# Reading a minibinder interface, swap by swap

The target is a predicted HD superfamily hydrolase from Bacillota.

Target sequence: MRMERVNQILQHTLYQSCRRQIDEKEKDRIFCGHDMGHLLDVARLAWIFNLEANQEISKERIYAAALLHDIGRHIQYENGTPHQIAGLPIAEQILTDCGFYPEEMKEILYAIENHRNKEMLKRDDLAGILYRADKMSRCCFGCRAEKECNWSTEKKNMEIQY

Starting minibinder: HLLTFKEFSEKFKDADIDEIEKILEELSKDNPKFKRFAKIMLSILKDRNGGKLEVSKETREKFVKYIFVAYVFYNNGGKFPPNLHKQLQ

The two are predicted to dock like this:
């Protein structure tokens, strides 16, 4: 099944512009980055969580949320505004242009807004699986900067689970 | 002319859900893209508030911060001024 609207996000000029600016700001980053590989790892892991829990959340909504959740990162680097806030109007514009309906955008924007909020950990919705997937996507067991990382022992992924 | 965060926030002081909706309608009357975004965020706020009319100070202040960032985005050609973070403090 083709994810037509997700592929429209990839081709969207605002999306591409934001991605280029994020990549430029992160070119010298030694800690966990926010490149396309990360975004797709989050999407795939969130899809796995959705399937394992039989939550029946749309694949397009999961992938859209994953691809967009860090889209405000360049703004945070530039002026300090938290990326989960700065990215919301950017994500809304892209989602509208790619044919997502208002109720879908509500679900996705809520998930993006809260992807740093640990209260999402146990939720049975898109926000919950995005939060968990974002956290569990990081390969701390193979990270060259693991010892310098400020994540707590509880937070670090020191075992393969997915 | 863009409002400052302080001026923007003052419009929402002590506002309940119905008052927030009216304020957003006025702020977005000439900007269809901002209006679309504001309606979605208001719907999120209503769900989070459990259908109650009254909004806690903490919930209102968080919501106003989100809306202000979008207000700037949609009223400044999709660009954020360098002082945005300072205003939100």

All structures and binding outcomes here are computed predictions, untested by experiment.

## Around target T81 and E113

Q: Could F80I+L84F+L88W, in the binder's loop and helix 5, weaken the interaction?

A: Yes, it is predicted to, so the starting design remains the incumbent, the best so far. I80 keeps target I75 and adds a backbone hydrogen bond to target N79, while W88 reaches target I85. F84, however, only grazes target T81, where leucine sat snugly. No single swap can be blamed.

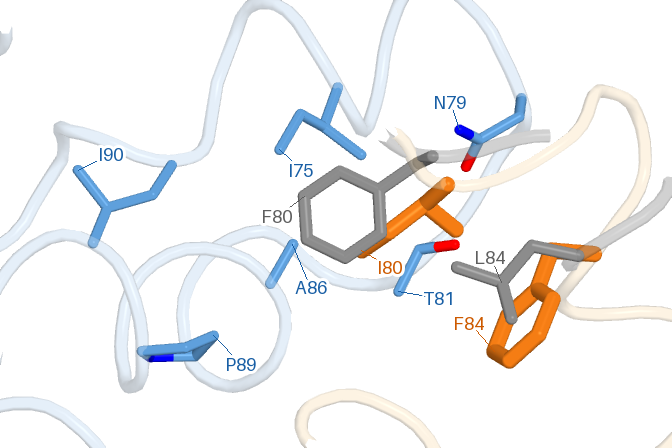
F80I and L84F near target I75, N79 and T81, with old side chains gray, new ones orange and target residues blue. Dashes in these pictures mark polar contacts in a single prediction; a bond that most other predictions lack is treated as absent in the text.

Q: Does R48E, in helix 3, show enhanced affinity over the incumbent?

A: Yes, predicted affinity rises, and the swap is kept. Arginine formed a salt bridge with target E113. Glutamate lies against target Y110, close to E113's like charge, and binder K62 takes over the bridge. These new contacts may outweigh the repulsion.

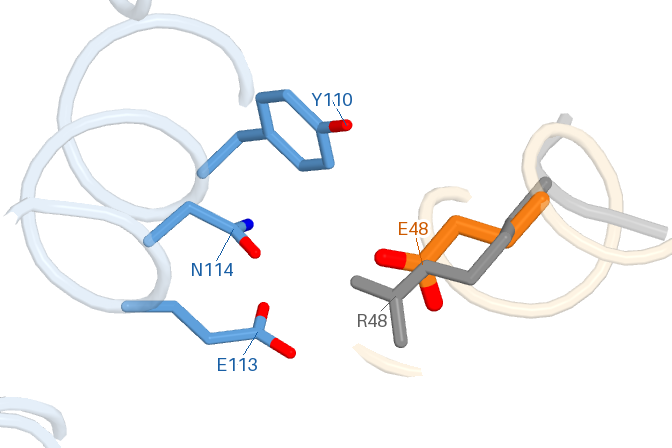
R48E beside target Y110, E113 and N114.

Q: If you tried V69F in helix 4, what would you anticipate for binding?

A: A predicted decline, so valine stays. Phenylalanine retains valine's contact with target I85 and adds target T81, while binder F80 and H85 also gain contacts. Those additions do not explain the result.

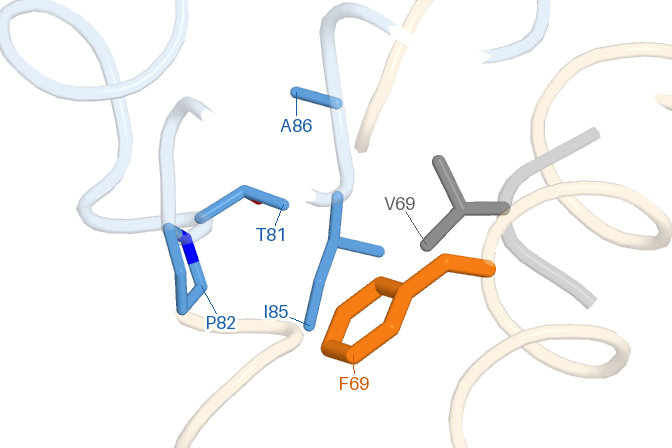
V69F with target T81, P82, I85 and A86.

Q: Is H85Y, in helix 5, harmful or helpful?

A: Neither, by prediction, and the incumbent stands. Tyrosine covers target G80 and T81 as histidine did, and extends to target P82. Touching more of this loop seems to add little.

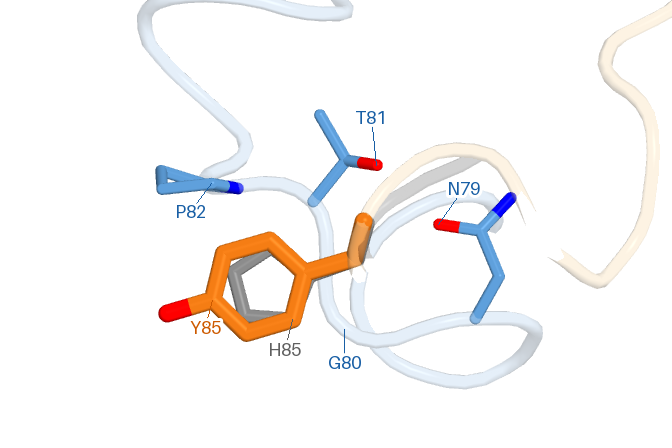
H85Y alongside target G80, T81 and P82.

## Around target Q93

Q: Could K33Q+S43Y+P81S, in helix 3 and the loop, loosen the binder's hold?

A: Yes, modelled binding weakens, and the swaps are dropped. Q33 largely loses lysine's contact with target Q93. Y43 still meets target K106 but lacks serine's hydrogen bond, while S81 preserves the backbone bond to target N79. Either loss could matter, as could giving up proline's rigidity.

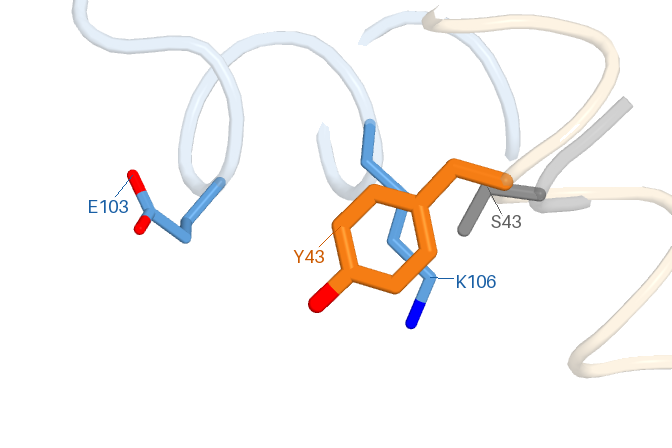
S43Y near target E103 and K106.

Q: Does F73I, in helix 4, bind more tightly than the incumbent?

A: No, computed affinity is diminished, so F73 stays. Its ring rests on target P89 and I90, whereas isoleucine only brushes target A86 and P89. Neighbouring binder Y74 also loses its hydrogen bonds to target P89 and E92. The smaller, branched side chain probably underfills this hydrophobic patch.

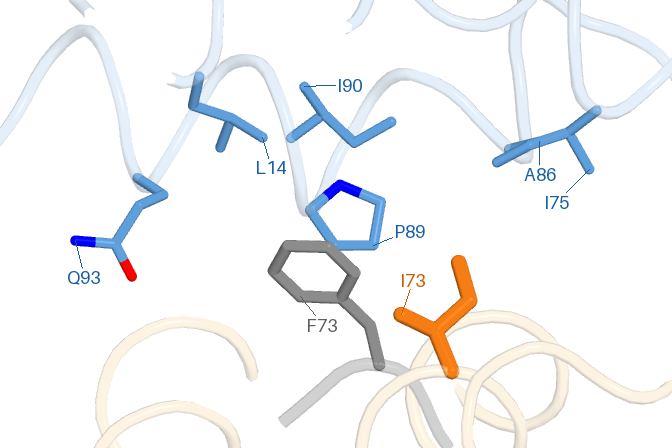
F73I facing target A86, P89 and I90.

Q: What would you expect from K33R+P81Q+L88A, spanning helix 3, the loop and helix 5?

A: A large predicted decline, leaving the incumbent in place. R33 trades target Q93 for a salt bridge with target D97, and Q81 keeps the backbone bond to target N79. A88 loses leucine's faint contact with target T81, and binder K62 releases target E113. The trial cannot separate these effects.

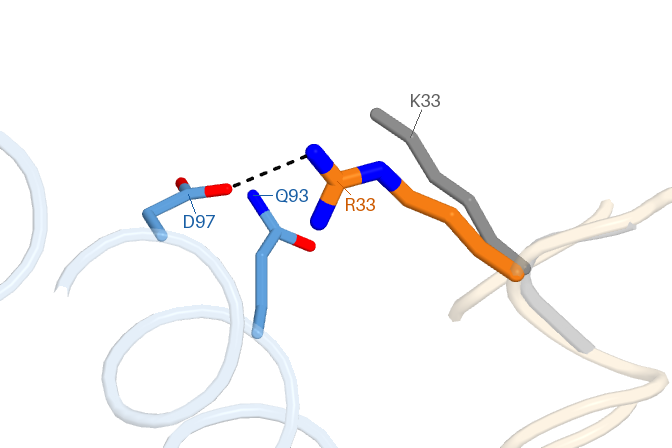
K33R with target Q93 and D97.

## Around target E113 and K106

Q: Is E48R+L84F+H85F, in helices 3 and 5, harmful or helpful?

A: Very harmful in the prediction, so none is kept. R48 reclaims target E113 from binder K62, undoing the earlier favourable swap. F84 again makes scant contact with target T81, while F85 adds target P82. The reversal plausibly contributes, though its share is unknown.

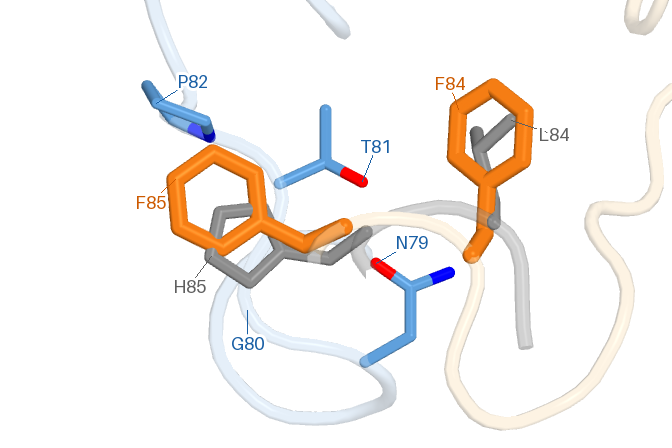
H85F and L84F near target G80, T81 and P82.

Q: Could Y66R, in helix 4, weaken the interaction?

A: Unlikely; predicted binding stays similar, and Y66 is retained. Tyrosine lies against target I85 and E113. Arginine meets target L88 and forms a salt bridge with E113, while binder K62 loses its own. Exchanging one bridge for another may explain the even result.

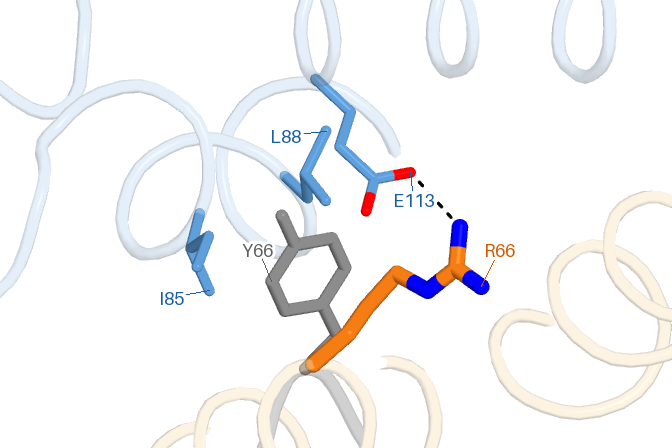
Y66R among target I85, L88 and E113.

Q: Does I40K, in helix 3, enhance affinity over the incumbent?

A: No, predicted affinity falls sharply, so I40 stays. Isoleucine nestles against target M105 and K106. Lysine keeps M105 and bridges to target E92, but leaves K106, and binder R36 loses its hydrogen bond to target T96. A charge seems a poor substitute for nonpolar packing here, especially as R36 already pairs with E92.

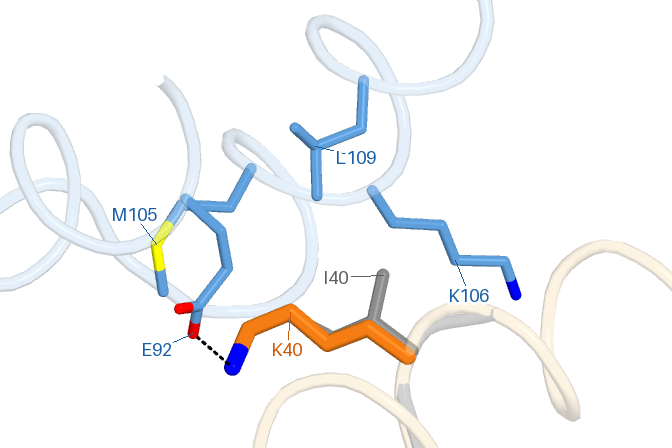
I40K among target E92, M105 and K106.

Q: If you tried D47E+A70G+F80Y, across helix 3, helix 4 and the loop, what would you anticipate?

A: A predicted improvement, and this becomes the incumbent. The longer E47 keeps the salt bridge to target K106 and adds packing against it. G70 mostly withdraws from target P89, which binder V69 now reaches. Y80 retains target I75, adds target A86 and hydrogen-bonds to A86's backbone. Elsewhere, binder Y74 bonds to target Q93's backbone, and binder K62 loses its bridge. No swap can claim the credit alone.

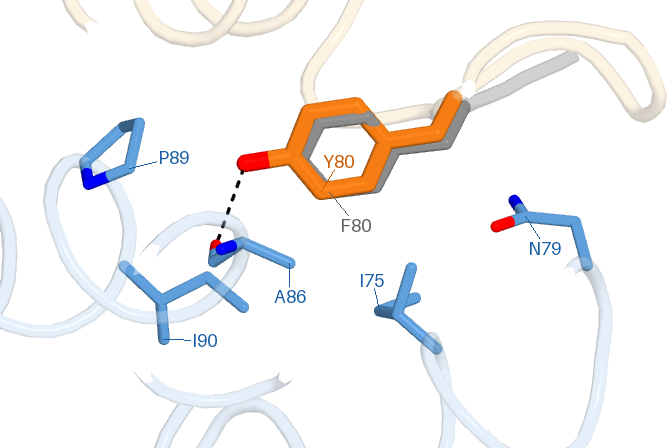
F80Y with target I75, N79 and A86.

## Helix 5 and the faces of helices 3 and 4

Q: Is L88S, near the binder's C-terminus, harmful or helpful?

A: Harmful, the prediction suggests, so leucine stays. It only skims target T81, and serine makes no lasting contact. So small a difference hardly explains the outcome; leucine may help support helix 5 itself.

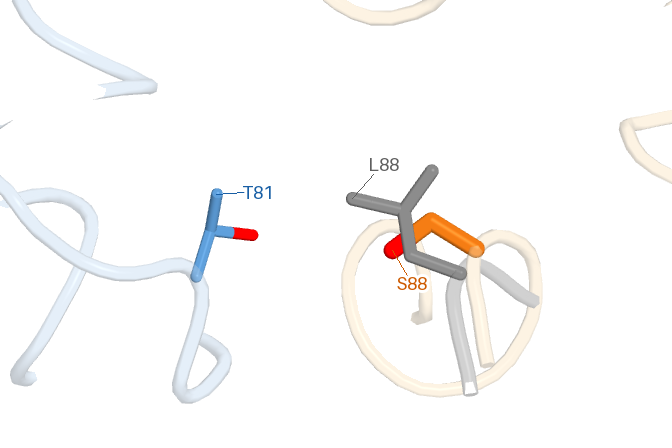
L88S near target T81.

Q: Could R36H+F37L+I40L, all in helix 3, weaken the interaction?

A: Yes, modelled binding is far weaker, and the incumbent holds. H36 offers target E92 a hydrogen bond in place of a salt bridge, and loses target T96. L37 no longer reaches target L88, while L40 keeps target M105 but exchanges target E92 and K106 for P102. Together, these modest chemical changes appear to spoil the helix's fit.

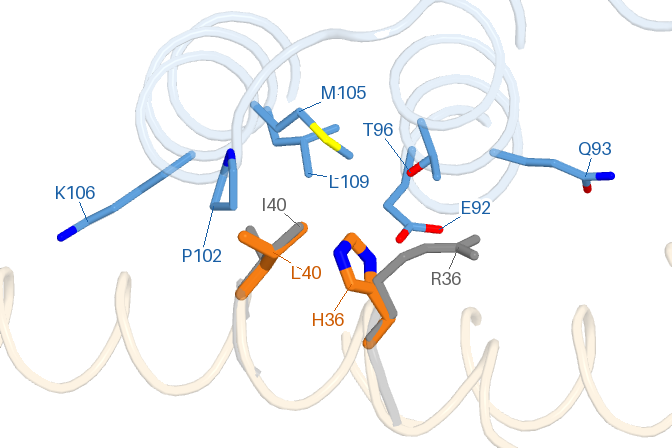
I40L and R36H near target E92, T96, P102 and M105.

Q: Does F73M, in helix 4, show higher affinity than the incumbent?

A: No, computed affinity is much lower, and the swap is discarded. Methionine still meets target P89 and I90, but binder Y74 loses target Q93, and binder H85 loses a backbone bond to target T81. Like F73I, this suggests that the flat ring helps position its neighbour.

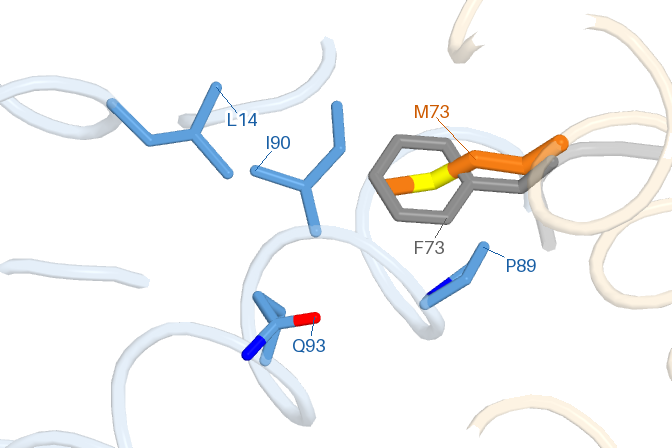
F73M facing target P89, I90 and Q93.

Q: What outcome would you anticipate for I44F, in helix 3?

A: A decline in predicted binding, so I44 remains. Phenylalanine keeps target L109 and Y110 and adds target K106, but binder S43 loses both its hydrogen bond and its packing with that lysine. The bulkier ring may crowd an existing arrangement.

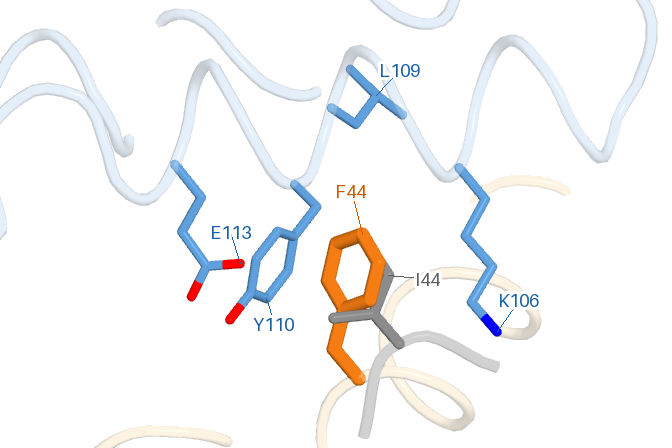
I44F beside target K106, L109 and Y110.

Q: Is F37H+Y74Q+L88A, across helices 3, 4 and 5, harmful or helpful?

A: Strongly harmful, as modelled, and the incumbent is unchanged. H37 keeps target P89 but loses target L88 and E92. Q74 only grazes target P89 and Q93, without tyrosine's hydrogen bonds, and binder A88 has no stable partner. Thinner coverage around P89 is a plausible cause, though the swaps are not separated.

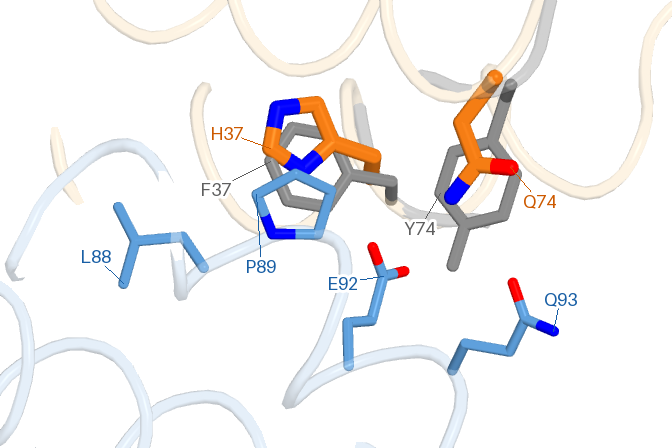
Y74Q and F37H around target L88, P89, E92 and Q93.

## The whole interface

The best design carries D47E+R48E+A70G+F80Y. It is predicted to bind far better than the start, with a confidently modelled interface.

Final sequence: HLLTFKEFSEKFKDADIDEIEKILEELSKDNPKFKRFAKIMLSILKEENGGKLEVSKETREKFVKYIFVGYVFYNNGGKYPPNLHKQLQ

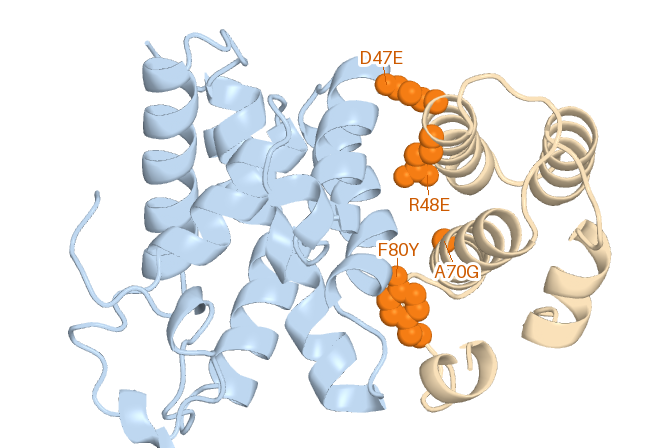
The final complex, with the target pale blue, the binder pale orange and side chains that differ from the start as orange spheres.

The predictions favor aromatic side chains around target P89: binder F37, F73 and Y74, the last also supplying hydrogen bonds. The evidence is clearest for F73, where both nonaromatic replacements fare worse on their own. Against the target stretch from M105 to Y110, they favor isoleucine at binder positions 40 and 44, rather than lysine at 40 or a bulky ring at 44.

Around this packing, the preferred design pairs binder R36 with target E92 and T96, binder S43 and E47 with target K106, and binder Y80 with the backbone of target A86, although these positions were changed only in combinations. Binder position 48 favors glutamate over arginine, 69 favors valine over phenylalanine, and leucines are best retained at 84 and 88. Positions 66 and 85 tolerate arginine and tyrosine, respectively. Above all, the predictions discourage adding bulk or a salt bridge merely to gain a contact, since a new contact can come with weaker modelled binding.